Client: My target is HynD from Desulfovibrionaceae: MCLATPCKIVEFEDDDVARVQVGDSETFIKCVVMLLPEKPAIGEYVLVHAGFAINVVEEEEARKTIALLEEMTELTGVKPVGNTAFDLSE

My starting design is an 87-residue minibinder: SHESRRLLREIERKLREIKRNLRELRPLLIRKGSERFLRYLIQIRRDSMRIYRHFKRNGATKAQIRILISMLTFTISFQKRMIRVLN

This is the structural model for those sequences.
């Protein structure tokens, strides 16, 4: 489960499910985009929270957020990211 | 349905708890010079509120409502760990 982590949309599996790159890592996950007011485009960044895209952010803001999360993790030892335990299949 | 209304009230309770935790975190984060992180946490609550208002206005499945409850529960757990570490 992720705490509002910036991810880049790389493809869509269908109208509601996107494959996204977590931060600038080699990790790719699926997220549901149906809660956004408009369908995001490939290459756009979204904040993913618990498997759901909750906002669209510009690339500069995504980079600043990634840096902020890394800084707070180093400072506190509290990671904003965990296992994705929620099963979106129902 | 009765269950859906009960779950929506649970969301409201969790959103209020998140707000209370943010009030406690504010001085702790300001003292550490981490005002941007405080704003980031406030924005998570605002985004969660927007999703909740969307659910109320347009309806939501029980699965969608349970997902939001899980998201809010994770947020609260994170806030409590932060409060503990920063005190």
């Amino acid at each position: 489960m992720c705490l509002a982590t910036p991810c880049k949309i790389v493809e869509f599996e269908d109208d509601d499910v996107a494959r996204v790159q977590v931060g600038d890592s080699e990790t790719f996950i699926k997220c549901v985009v149906m809660l956004l007011p408009e369908k995001p485009a490939i290459g756009e960044y979204v904040l993913v929270h618990a498997g759901f895209a909750i906002n669209v952010v510009e690339e500069e803001e995504a980079r600043k957020t990634i840096a902020l999360l890394e800084e707070m993790t180093e400072l506190t030892g509290v990671k904003p990211v965990g296992n994705t335990a929620f099963d979106l299949s129902e | 349905s009765h269950e859906s209304r009960r779950l929506l009230r649970e969301i409201e309770r969790k959103l209020r708890e998140i707000k209370r935790n943010l009030r406690e975190l504010r001085p702790l984060l300001i003292r550490k010079g981490s005002e941007r992180f405080l704003r980031y946490l406030i924005q998570i609550r605002r985004d969660s509120m927007r999703i909740y208002r969307h659910f109320k206005r347009n309806g939501a499945t029980k699965a969608q409502i349970r997902i939001l409850i899980s998201m809010l529960t994770f947020t609260i757990s994170f806030q409590k760990r932060m409060i503990r570490v920063l005190n």

Where do they meet?

Consultant: Binder helices 2 and 3 cover the target's N-terminus, its strand and loop surface from His49 to Ile54, and a helical face bearing Leu68 and Met72. The structures and the direction of every binding change come from computation, with no measurement to confirm them.

Client: Round 1 puts p.Arg36Val and p.Asp47Arg into binder helix 2. What happens?

Consultant: The pair scores below the start. Originally, Arg36 forms a salt bridge with target Glu61, and Asp47 rests against target Ile54. The variant cannot be placed reliably on the target, so there are no new contacts to explain the drop. The start remains the running best.

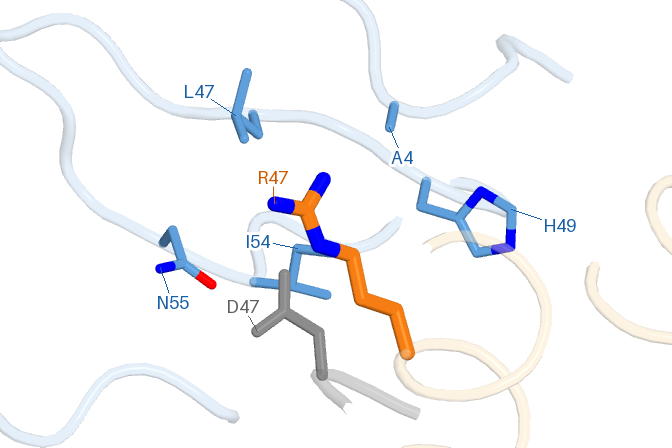
Replacement p.Asp47Arg, with the old side chain gray, the new one orange, and target residues including His49 and Ile54 blue. In every panel, a dashed line is a polar contact in that particular model; the text counts only contacts that most of the models share.

Client: What about p.Phe37Met in helix 2 with p.Ile67Glu in helix 3?

Consultant: Predicted affinity rises sharply, making this the running best. Met37 keeps the ring's contacts with target Leu68 and Met72 and adds Glu71 and Leu75, so a flexible chain may fit that helix better. Position 67 moves from target Phe52 to Ala50. The whole binder shifts too, and neither replacement can take sole credit.

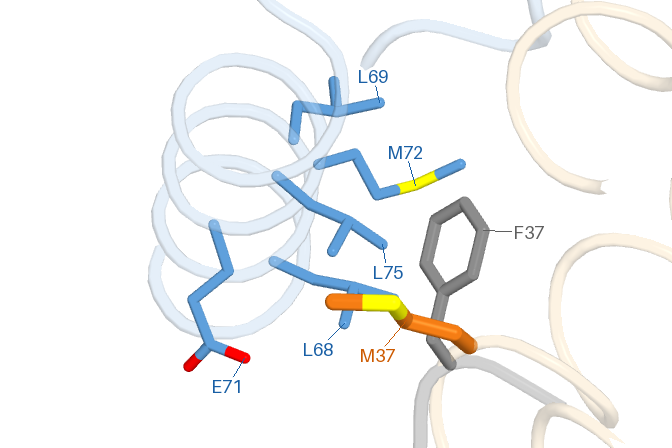
Replacement p.Phe37Met beside target Leu68, Glu71, Met72 and Leu75.

Client: And p.Met37Ile with p.Asp47Lys?

Consultant: That comes out behind in the prediction and is dropped. Ile37 no longer reaches target Leu75, perhaps because it is shorter and branched. Lys47 trades target His49 for Ala4 and a hydrogen bond to Asn55, so a new bond does not guarantee a better design.

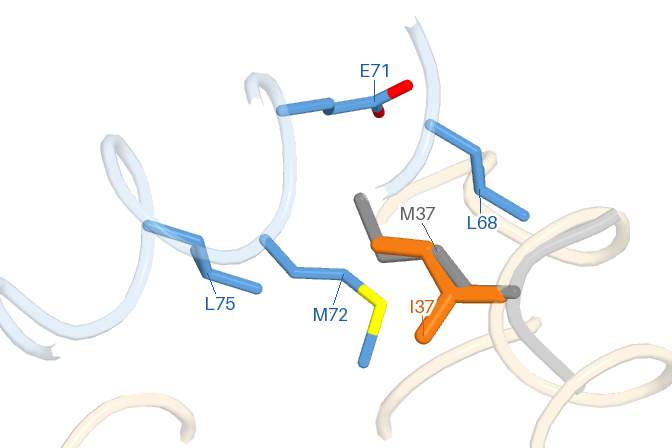
Replacement p.Met37Ile near target Glu71, Met72 and Leu75.

Client: How do p.Ser70Ile and p.Val85Lys fare in helix 3?

Consultant: They score about level with the running best, which stays. Ile70 turns a glancing contact with target Met1 into fuller packing, while position 85 moves from target Leu75 to Thr76, with no evident net benefit.

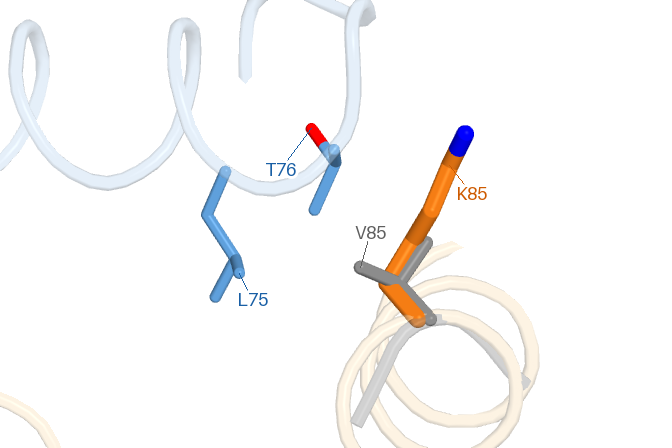
Replacement p.Val85Lys beside target Leu75 and Thr76.

Client: Round 5 pairs p.Tyr40Met with p.His54Arg, both in helix 2.

Consultant: Predicted affinity falls steeply, so neither is kept. Tyr40 spans target Leu3 and the target helix while hydrogen bonding to the Ala4 backbone. Met40 retains only target Leu68 and Leu69, and Arg54 loses target Phe52. Losing tyrosine's link between two patches is a plausible cause, though it is not isolated here.

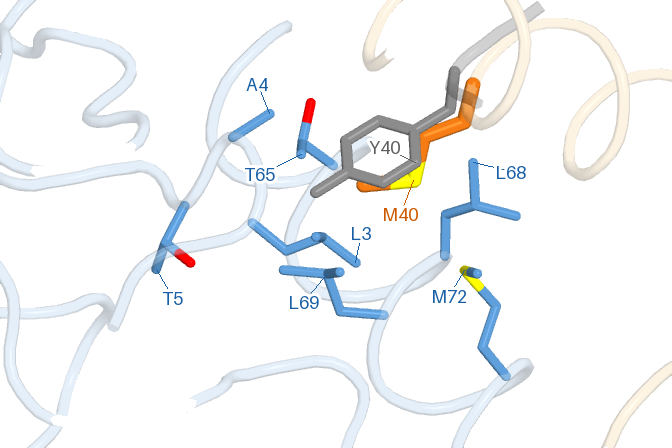
Replacement p.Tyr40Met among target Leu3, Ala4, Leu68 and Leu69.

Client: What comes of p.Ser34Lys in the loop before helix 2, plus p.Ile44Val within that helix?

Consultant: This comes out ahead in the prediction and becomes the running best. Ser34 has no lasting partner, whereas Lys34 forms a salt bridge with target Glu71. The smaller Val44 only grazes target Leu3, Ala4 and His49, where isoleucine packs. The new charge pair may outweigh that looser fit.

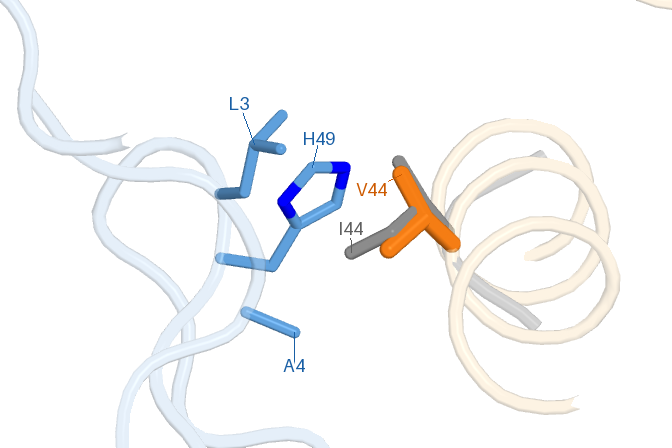
Replacement p.Ile44Val near target Leu3, Ala4 and His49.

Client: And p.Met82Asn with p.Val85Ser, toward the end of helix 3?

Consultant: They score far below the running best and are discarded. Met82 brushes target Leu75 and Thr76, and Val85 sits against Leu75, but neither polar successor holds a contact. Binder Met37 and Leu41 also lose contacts on the target helix, suggesting that this end supports the neighboring packing.

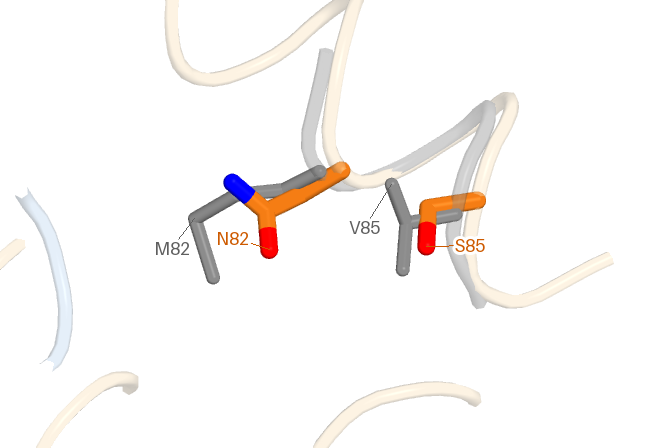
Replacements p.Met82Asn and p.Val85Ser, with the old binder overlaid on the new pose and no target residue near enough to draw.

Client: Round 8 combines p.Asp47Trp in helix 2 and p.Met71Ala in helix 3.

Consultant: Predicted affinity rises, and both join the running best. Asp47 touches target His49 and Ile54, while Trp47 covers target Ala4, Leu47 and Ile54, a nonpolar patch that probably suits a broad ring better than a charge. Ala71 keeps only target Ala50, giving up His49 and the N-terminus. The individual contributions cannot be separated.

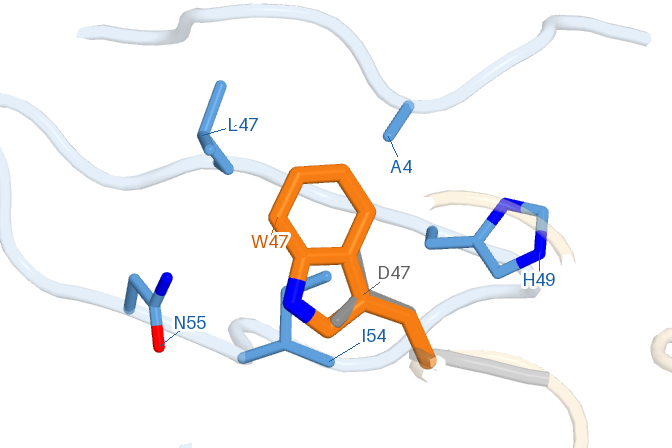
Replacement p.Asp47Trp beside target Ala4, Leu47 and Ile54.

Client: What do p.Arg36Val and p.Tyr40Leu do together?

Consultant: They come out behind in the prediction, leaving the running best unchanged. Each new side chain touches only target Leu68. Arginine's salt bridge to target Glu61 disappears, as do the backbone hydrogen bonds to target Lys64 and Ala4. Hydrocarbon side chains cannot supply those interactions, which may explain the loss.

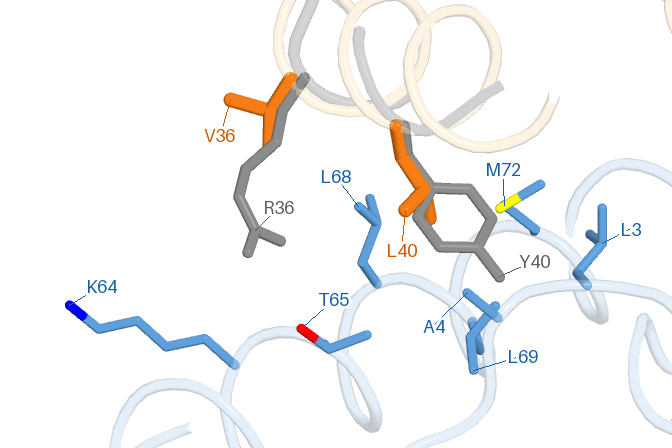
Replacements p.Tyr40Leu and p.Arg36Val near target Ala4, Lys64 and Leu68.

Client: How about p.Arg50Met in helix 2 with p.Val85Met?

Consultant: Predicted affinity hardly moves, and the pair is not adopted. Met50 still lies against target Ile54 but lacks arginine's hydrogen bonds to the target backbone at Leu35 and Ile54. Met85 only skims target Leu75 and Thr76. The arginine's bonds therefore look dispensable in this setting.

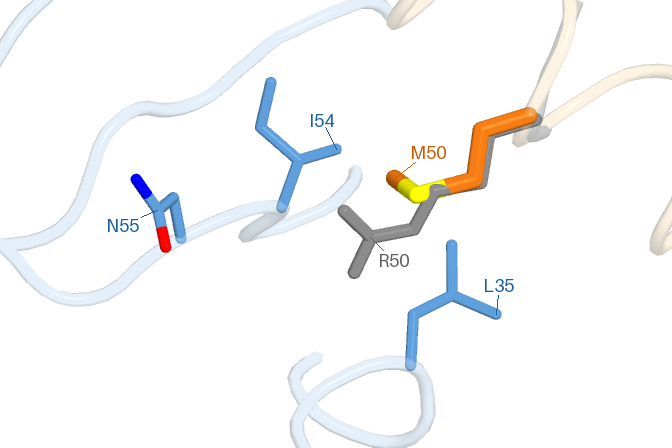
Replacement p.Arg50Met beside target Leu35, Ile54 and Asn55.

Client: And p.Phe74Met with p.Leu86Asp in helix 3?

Consultant: The prediction is roughly a tie, so the running best stands. Met74 preserves the ring's contacts with target Met1, Leu3 and Pro80, though not Cys2. Asp86 lets go of target Leu75, apparently a contact the design can spare.

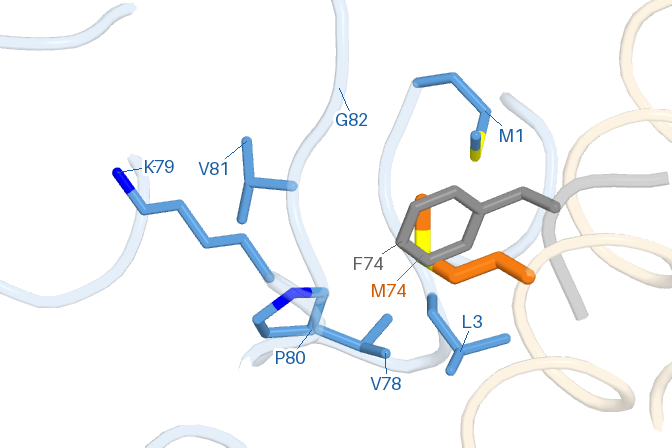
Replacement p.Phe74Met among target Met1, Leu3 and Pro80.

Client: Round 12 has p.Ser48Gln in helix 2 and p.Phe74Leu.

Consultant: This variant scores below the running best and is set aside. Gln48 keeps serine's hydrogen bond to target His49, but Leu74 holds only target Cys2, and binder Thr75 and Phe78 both lose target Leu3. Leucine may lack the reach of phenylalanine or methionine, although the bulkier glutamine could also contribute.

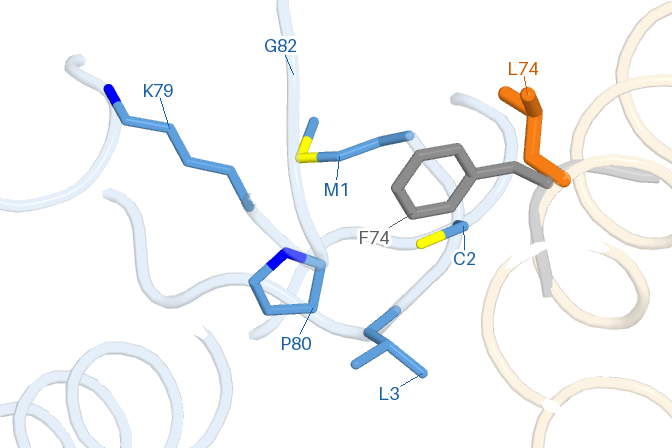
Replacement p.Phe74Leu near target Met1, Cys2, Leu3 and Pro80.

Client: What follows from p.Phe55Leu in helix 2 and p.Phe78Trp in helix 3?

Consultant: Predicted affinity is essentially unchanged, and neither carries forward. Leu55 still meets target Phe52. Trp78 keeps phenylalanine's partners, adding target Leu69 and hydrogen bonds to Thr76 and the Val78 backbone. Other contacts come and go, without clearly explaining why these additions bring no gain.

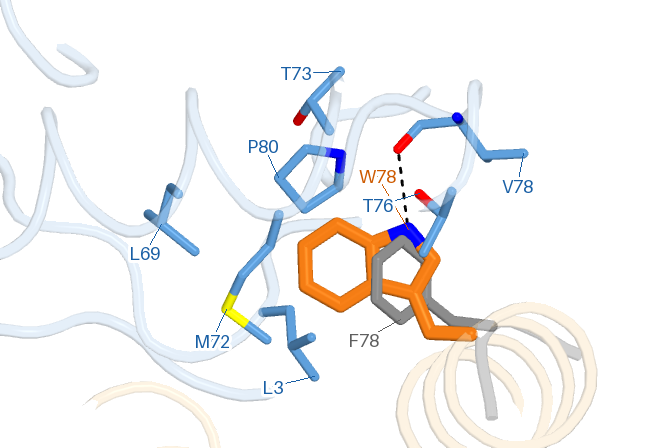
Replacement p.Phe78Trp among target Leu3, Leu69, Thr76 and Val78.

Client: And p.Ser48Val with p.Gln64Met, the latter in helix 3?

Consultant: They come out far behind in the prediction and are rejected. Val48 touches target His49 but cannot hydrogen bond to it. Met64 settles against target Phe52 and Phe86, where glutamine only grazes Phe52. Elsewhere, binder Arg36 loses its salt bridge and binder Glu67 its bond to the target Gly51 backbone. The polar losses may outweigh the added packing.

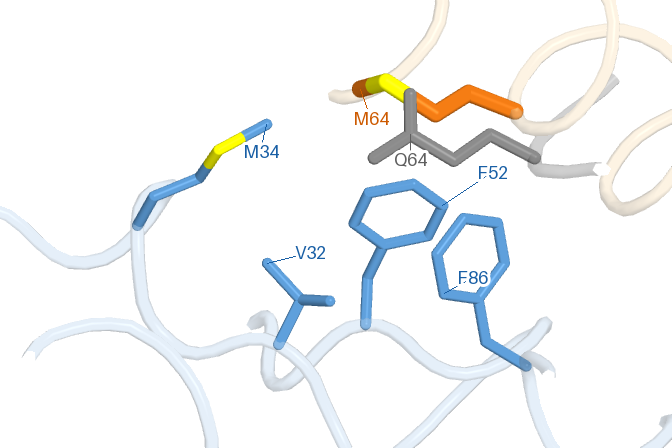
Replacement p.Gln64Met beside target Phe52 and Phe86.

Client: Where do p.His54Phe and p.Glu67Ser land?

Consultant: They score about even with the running best, which is retained. Phe54 keeps target Leu35 and adds Met34. Ser67 bonds to the target backbone at Ala50 instead of Gly51, so either polar side chain may serve beside this loop.

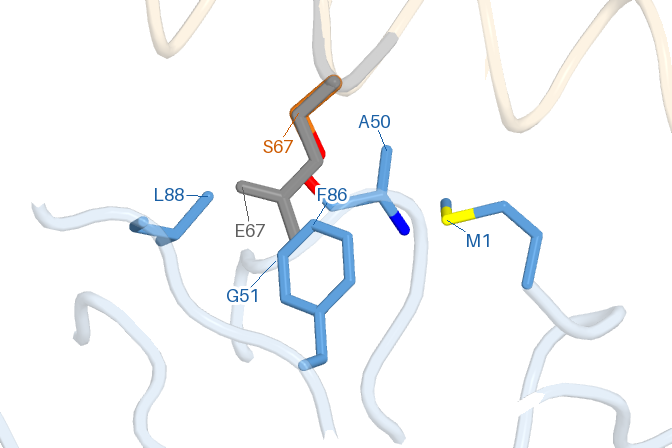
Replacement p.Glu67Ser near target Ala50, Gly51 and Phe86.

Client: What about p.Tyr40Gly, with p.Thr75Arg in helix 3?

Consultant: Predicted affinity falls a long way, and the pair is dropped. With no side chain, Gly40 loses tyrosine's packing and hydrogen bond, scarcely reaching target Cys2 and Leu3. Arg75 exchanges target Leu3 for a bond to the Pro80 backbone, and binder Arg36 loses target Glu61 and Lys64. A gap left by the ring could be responsible, though Arg75 may share the blame.

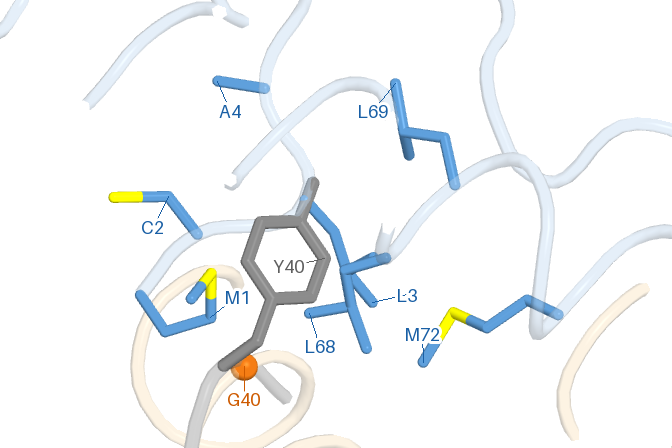
Replacement p.Tyr40Gly among target Leu3, Ala4, Leu68 and Met72.

Client: Which design ranks highest overall?

Consultant: The round 8 design, which scores far above the start in the prediction. It carries p.Ser34Lys, p.Phe37Met, p.Ile44Val, p.Asp47Trp, p.Ile67Glu and p.Met71Ala.

Its sequence is: SHESRRLLREIERKLREIKRNLRELRPLLIRKGKERMLRYLIQVRRWSMRIYRHFKRNGATKAQIRELISALTFTISFQKRMIRVLN

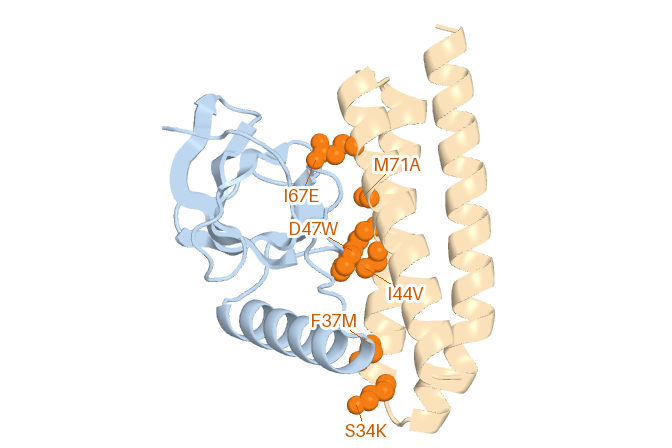
The final complex, with the target pale blue, the binder pale orange, and side chains that differ from the start as orange spheres.

Client: So what does this target want from a binder?

Consultant: The predictions favor broad nonpolar packing held by well-placed polar contacts, although paired replacements make each positional preference an inference. On helix 2, they favor Tyr40 linking the target's N-terminus and helix, flexible Met37 reaching target Leu75, a large aromatic at 47, and small Ser48 bonding to target His49. Positive side chains at binder 34 and 36 pair with target Glu71 and Glu61.

On helix 3, they favor a polar residue at 67, phenylalanine or methionine at 74, and an aromatic at 78, while alanine suffices at 71. Binder positions 50, 55, 70 and 86 appear more forgiving, and 85 accepts lysine or methionine.

They disfavor designs that replace Tyr40 with a nonaromatic residue, put valine at 36 or a positive charge at 47, enlarge Ser48, or make both 82 and 85 small and polar.